The target was a heavy-metal-associated domain-containing protein from Gammaproteobacteria, and the binder was an antibody Fv.

Target sequence: MLTLKITDMTCNHCFGLINRAIKELDADAVVTADLTSRSINVQSSQSQDEILDALEEIGYPAKPESTCCSVDRSSKSQNTAN

Starting design: VH: QVQLQESGPGLVKPSETLSLTCTVSGGSIRQSSRRKGWIRQPPGKGLEWIGSIYGRGSTYYNPSLKSRVTISVDTSKNQFSLKMNSMTAADTAVYYCARGQKQKPPPPNLLYSGLFGYWGQGTLVTVSS VL: QSALTQPPSVSGAPGQRVAISCTGSSANIGAGYAVHWYQQLPRTAPKLLIYGSSNRPSGVPDRFSGSQSGTSASLVITGLQPEDEADYFCQSEDNSERALVFGTGTKVTVL

The two are predicted to dock like this:
């Protein structure tokens, strides 16, 4: 399961376009969104890079949420995440 | 710069299978999921979409051609291919390979349409006995 | 089998304005699918000219503009130049099977 931040996903219409693009890549994908955080969760057999490329092509570039799982709770005195 | 080049025979006999390959150069590996397509143009006529392949295997075909068309991709060679069975004189055309490009998001009242931002030079395929 | 309808030809003198219509249906343009435009110079491959109704890709002069409303779209060329003599095709997507549909094409002649 992938969690992706999509800064430009500001409304349900935006999510509709994003969902369509991911389903075009993988018809069996499951995509859920949180418009407040502007993030999606993706369950797909396609790789992270393929999903990121599909979203970039349609103008909704995404970033993986790389910092939430490894750092913030256990090491609050650590350096900034990349 | 992304460049596309078609390769394959220029002459095909009636009832035979056309096989064309498109080689993509100048693109990054991150382009494996971008839409790739085949479009044809009979001499003196308009453009007809044949089909597209998205990612590694999601294919979409012109309904009028679907029964005799197969599009495939070979990511290790950065190539994609068209096979079209049962060729007739009506299939004589210039065949183009093409690829999508990055877009701005559409306005709120519009939906995305597939598009092709990069085109090969085209190859004439003549179907003649 | 849903082609978009364009006039077969339009003409203008250098410096003039020409407009090319692209008429679809409720299944394509009327459903909200964005219209793209391609320029095809003689004996060359098509080139993306306008996408997403009105966006110009890098390198396309601002004398080319596009719009769409209802079931129709329009490409306008202002300040017509001799090098604009070409075929122009609109393109959209149809509701069914994600089929891409091209217009019938318009030849622009510069007088």

The site lay mainly on two helices of the target. One carried H13, L17, R20, E24 and L25, and the other an acidic run of E50, D53, E56 and E57, followed by I58 and the loop residues G59 and Y60. Numbering is sequential along each chain and follows no antibody scheme. All structures and binding effects described here were computed, not measured.

## Round 1: heavy-chain Y112I

Heavy-chain Y112, in CDR-H3, packed against target I58. Replacing it with isoleucine was expected to reduce affinity. No reliable pose emerged, but a shorter, branched side chain may have fitted this nonpolar patch poorly.

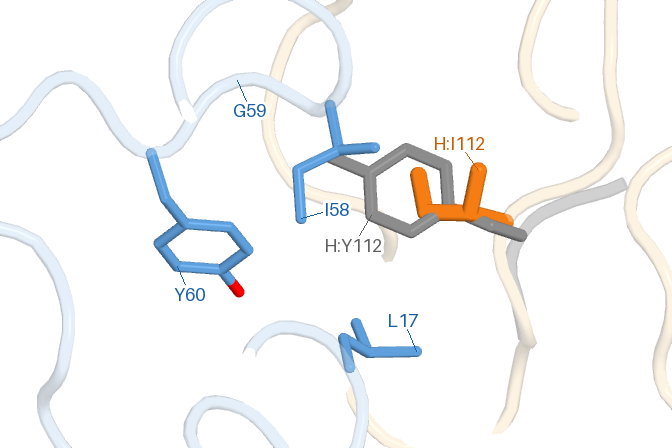
Heavy-chain Y112I, with the old side chain in gray, the new one in orange, and target L17, I58, G59 and Y60 in blue. Only one of the repeated predictions is pictured each time, with dashes for its possible hydrogen bonds; only those that persist from model to model count as bonds in the text.

## Round 2: heavy-chain Y54E and G100R

Heavy-chain Y54, in CDR-H2, rested on target E24, L25 and A54, while heavy-chain G100, in CDR-H3, grazed target E57. Together the substitutions lowered predicted affinity and left the pose uncertain. A glutamate could have been repelled by the acidic surface, though neither change was tested alone.

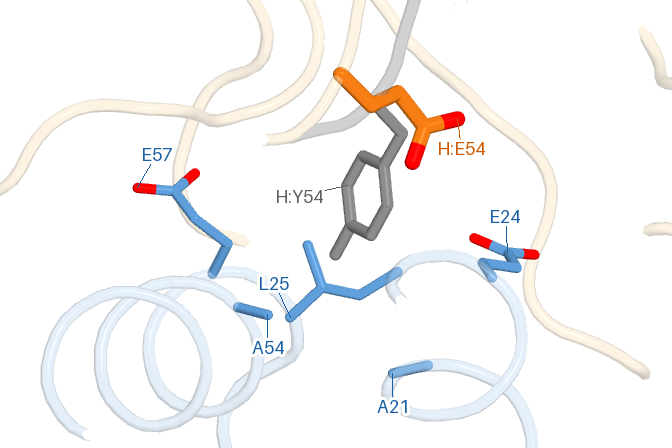
Heavy-chain Y54E near target E24, L25, A54 and E57.

## Round 3: light-chain E93P

Light-chain E93, in CDR-L3, formed a salt bridge with target R20. Proline here was expected to reduce affinity, and the complex could not be modelled with confidence. Losing the charge pair or constraining the loop might explain this.

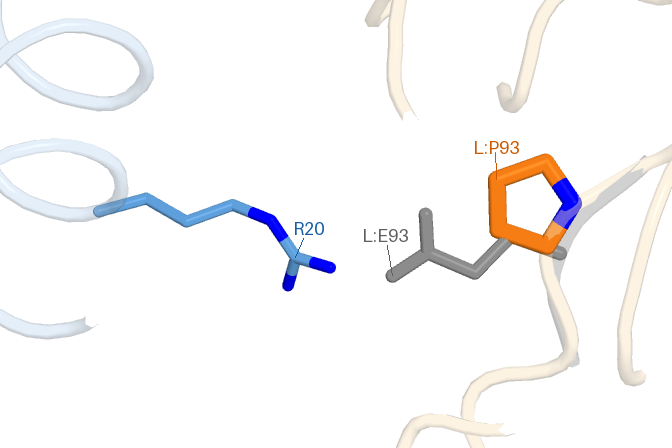
Light-chain E93P laid onto the earlier pose, beside target R20.

## Round 4: heavy-chain Y54N and P108R

These substitutions replaced heavy-chain Y54, lying against target E24, L25 and A54, and heavy-chain P108, whose backbone hydrogen-bonded to target H13. Predicted affinity fell sharply. With no dependable pose, lost tyrosine packing could not be distinguished from a loosened CDR-H3 as the cause.

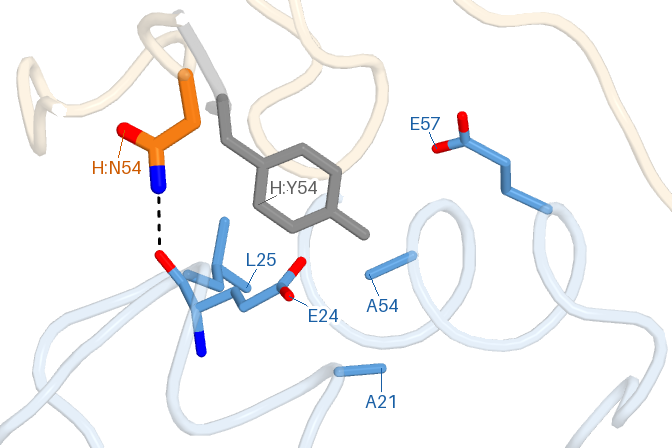
Heavy-chain Y54N with target E24, L25, A54 and E57.

## Round 5: heavy-chain R34K

Heavy-chain R34, in CDR-H1, packed on target E57. Exchanging it for lysine was expected to leave affinity about the same, and the change was not kept. Lysine only brushed that glutamate, so retaining a positive charge may have mattered more than close packing.

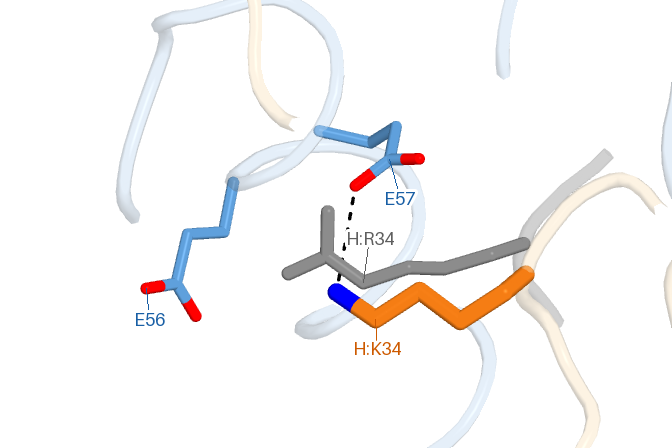
Heavy-chain R34K beside target E56 and E57.

## Round 6: heavy-chain Y54M and K104Y

Heavy-chain Y54 gave up its ring over target E24, L25 and A54, and heavy-chain K104, in faint contact with target I58, became tyrosine. The pair was expected to reduce affinity. No trustworthy pose resulted, and either the altered packing or the loss of a positive charge could have been responsible.

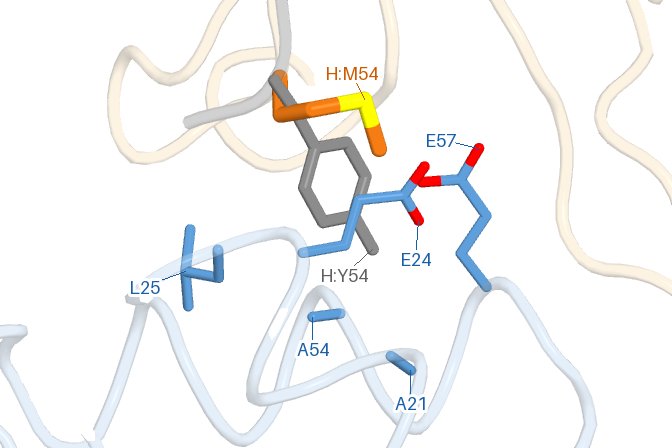
Heavy-chain Y54M laid onto the earlier pose, near target E24, L25, A54 and E57.

## Round 7: heavy-chain Y112N and light-chain Y33I

Two tyrosines were replaced: heavy-chain Y112, against target I58, and light-chain Y33, in CDR-L1 against target R20. Weaker binding was predicted, with an unresolved pose. Asparagine is a poor partner for isoleucine, and an aromatic ring often suits arginine, so both losses may have contributed.

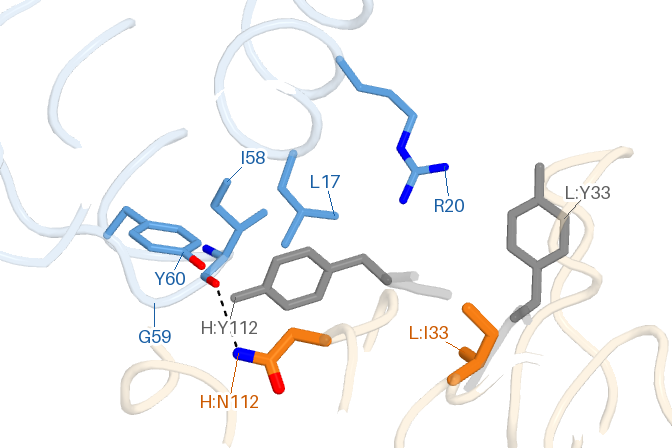
Heavy-chain Y112N and light-chain Y33I with target L17, R20, I58 and Y60.

## Round 8: heavy-chain Y54Q

Glutamine alone replaced heavy-chain Y54, which covered target E24, L25 and A54. This was expected to reduce affinity, so the starting sequence remained the working design. The pose was uncertain, but in this setting the ring apparently supplied packing that glutamine could not.

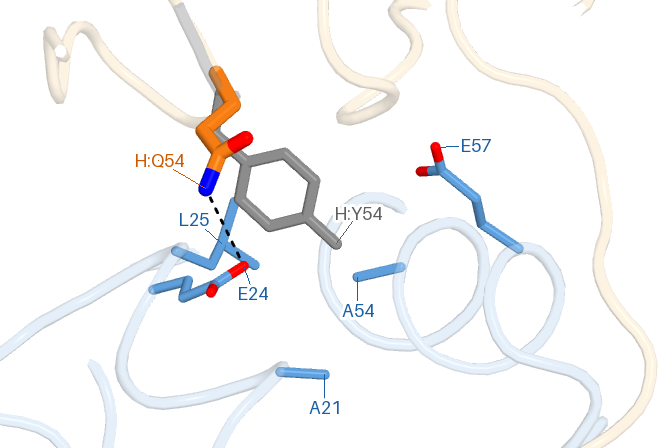
Heavy-chain Y54Q near target E24, L25, A54 and E57.

## Round 9: heavy-chain G57R and P105K

Heavy-chain G57, in CDR-H2, had no stable target contact, and heavy-chain P105, in CDR-H3, lay on target G59 and Y60. The substitutions were expected to enhance affinity, and both entered the working design.

Heavy-chain K105 kept that packing and added a salt bridge to target D8, while heavy-chain R57 only skimmed target S45 and Q46. Heavy-chain Y54 also gained a hydrogen bond to target E57, and light-chain R98 one to the backbone of target R20. Extra positive charge plausibly suited the acidic target, though this round did not separate the two changes.

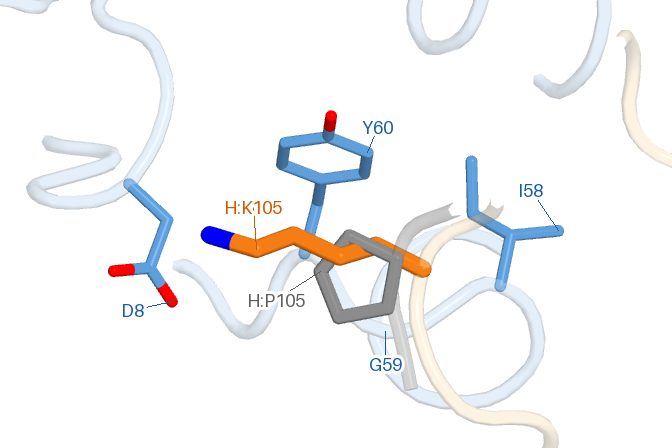
Heavy-chain P105K with target D8, I58, G59 and Y60.

## Round 10: heavy-chain Y54Q

Heavy-chain Y54 now packed on target E24 and L25 and hydrogen-bonded to target E57. Substituting glutamine was expected to reduce affinity greatly, and it gave no reliable pose. This arrangement probably relied on the tyrosine for both packing and hydrogen bonding.

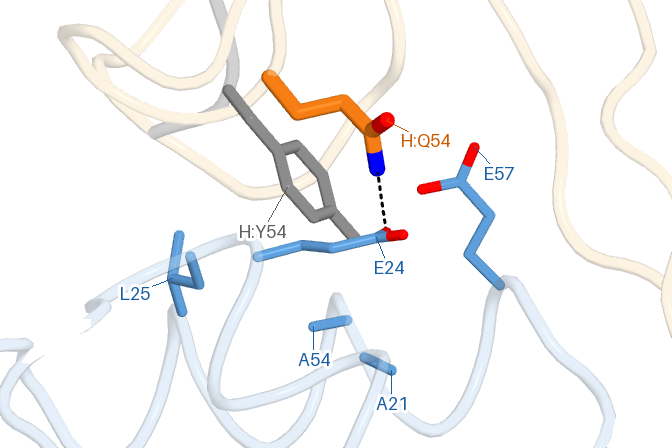
Heavy-chain Y54Q beside target E24, L25, A54 and E57.

## Round 11: heavy-chain Y112P and G114K

Heavy-chain Y112 packed on target I58 and hydrogen-bonded to target E57, whereas heavy-chain G114, also in CDR-H3, made no lasting contact. Predicted affinity rose, and the pair was carried forward.

Heavy-chain P112 packed on both L17 and I58 of the target. Heavy-chain K114 formed a salt bridge with target E24, despite lying near the like-charged target R20. Elsewhere, heavy-chain P106 left target L17, heavy-chain Y54 lost its hydrogen bond to target E57, and heavy-chain Q103 shifted a backbone pairing from target E57 to E56. The loop seemed to have resettled around a compact nonpolar contact and a new charge pair, with neither substitution separable as the cause.

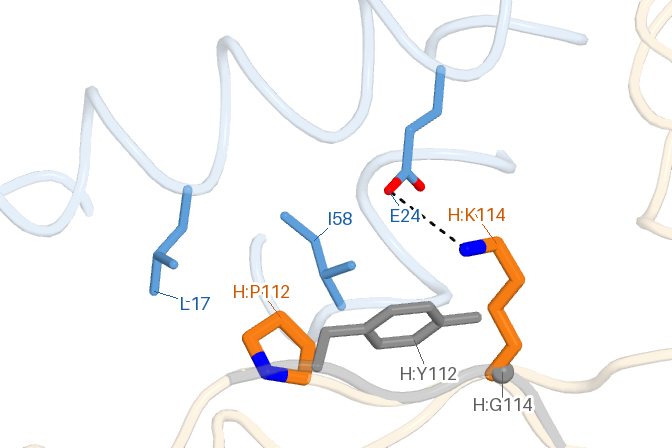
Heavy-chain Y112P and G114K with target L17, E24 and I58, the old binder laid onto the new pose.

## Round 12: heavy-chain Y54Q

In the updated working design, heavy-chain Y54 sat on target E24, L25 and A54. Glutamine was expected to enhance affinity, and it was retained.

Heavy-chain Q54 packed on target L25 and hydrogen-bonded to target E57. In CDR-H1, heavy-chain S33 and R34 gained hydrogen bonds to target D49 and D53, respectively, while heavy-chain R35 lost its salt bridge to target E24 and packed on target E57. The same substitution had lowered predicted affinity twice, so the CDR-H3 changes of round 11 probably created a setting in which a slimmer polar side chain fitted.

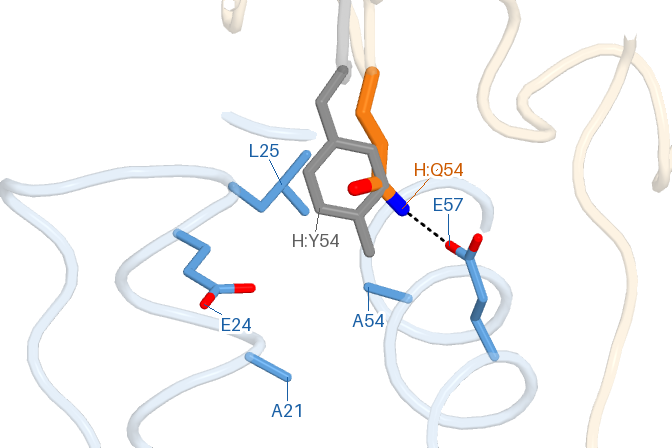
Heavy-chain Y54Q with target E24, L25, A54 and E57.

## Round 13: heavy-chain S33A and light-chain S96I

Heavy-chain S33 packed on target E50 and hydrogen-bonded to target D53 and the D49 backbone. Light-chain S96, in CDR-L3, had no steady contact. Little change in affinity was expected, and neither substitution was adopted.

Heavy-chain A33 packed on target D49 and E50, and light-chain I96 stayed clear of the target. New contacts, including a hydrogen bond from heavy-chain Q54 to target D53, may have offset the serine's lost bonds.

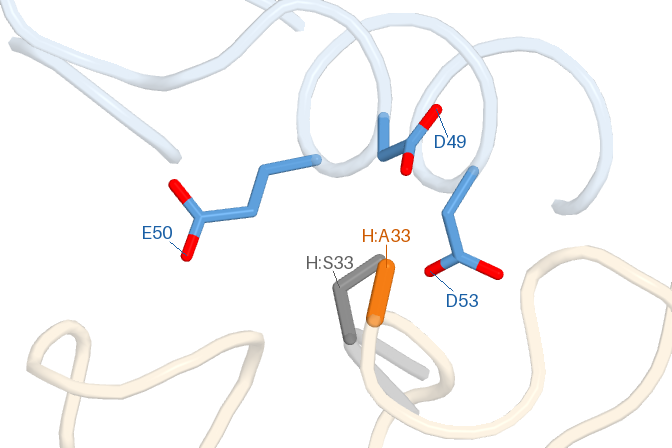
Heavy-chain S33A beside target D49, E50 and D53.

## Round 14: heavy-chain G55P

Heavy-chain G55, in CDR-H2, made only slight contact with target E50. With proline there, a large drop in affinity was predicted. The direct contact remained slight, but heavy-chain Q54 left target L25, and heavy-chain S33 and R34 lost hydrogen bonds to target D49 and D53. Proline probably prevented a backbone shape that glycine allowed, displacing its neighbors.

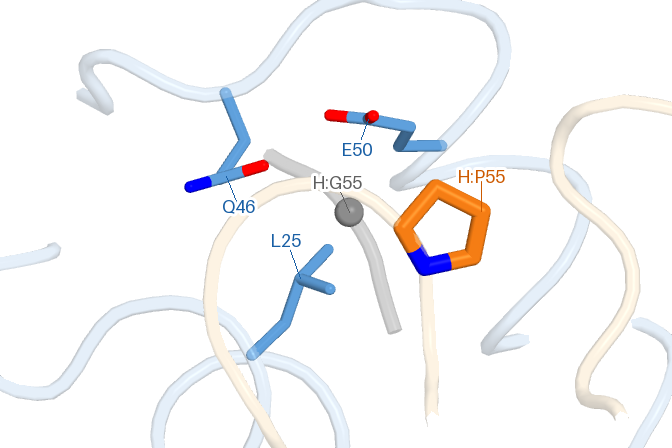
Heavy-chain G55P near target L25, Q46 and E50.

## Round 15: heavy-chain K105P

Heavy-chain K105 packed on target G59 and Y60, by now without its salt bridge to target D8. Restoring proline was expected to reduce affinity, so lysine stayed. Proline reached only target G59, and hydrogen bonds from CDR-H1 to target D49 and D53 were lost. This single reversal suggested that lysine contributed through its reach, charge or backbone freedom.

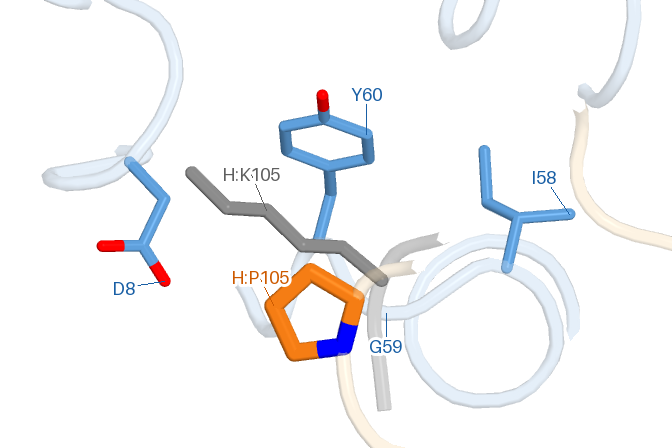
Heavy-chain K105P with target D8, I58, G59 and Y60.

## What the predictions favored

The best design came from round 12 and carried heavy-chain Y54Q, G57R, P105K, Y112P and G114K. Its modelled interface was confident, and its predicted affinity was far above that of the starting design.

Final design: VH: QVQLQESGPGLVKPSETLSLTCTVSGGSIRQSSRRKGWIRQPPGKGLEWIGSIQGRRSTYYNPSLKSRVTISVDTSKNQFSLKMNSMTAADTAVYYCARGQKQKKPPPNLLPSKLFGYWGQGTLVTVSS VL: QSALTQPPSVSGAPGQRVAISCTGSSANIGAGYAVHWYQQLPRTAPKLLIYGSSNRPSGVPDRFSGSQSGTSASLVITGLQPEDEADYFCQSEDNSERALVFGTGTKVTVL

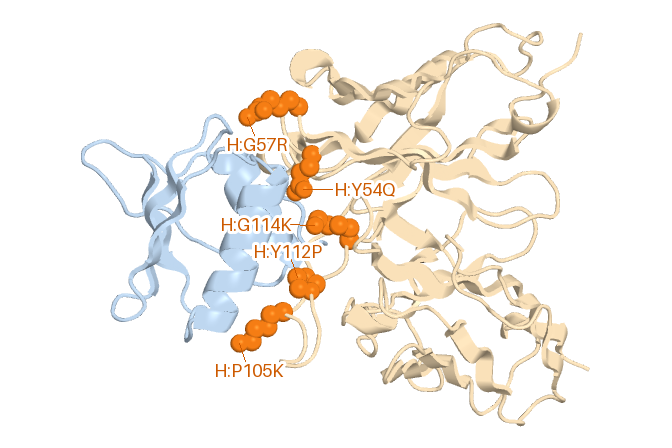
The final complex, with the target in pale blue, the binder in pale orange and the side chains that differ from the start as orange spheres.

The predictions favored positive side chains facing the target's acids. Heavy-chain R30, R34 and R35 paired with the target's D53, E56 and E57 cluster, and heavy-chain K114 and light-chain R98 with target E24. Compact nonpolar packing from heavy-chain P112 covered target L17 and I58, while the long side chain of heavy-chain K105 lay over target G59 and Y60. Heavy-chain Q103 added a backbone pairing with target E56.

Heavy-chain position 54 needed to pack on target L25, with tyrosine favored before CDR-H3 positions 112 and 114 changed and glutamine afterward. The predictions argued against proline at heavy-chain 55 or 105 and, in the starting design, against proline at light-chain 93 or isoleucine at heavy-chain 112. They favored retesting a rejected substitution once a neighboring loop had changed.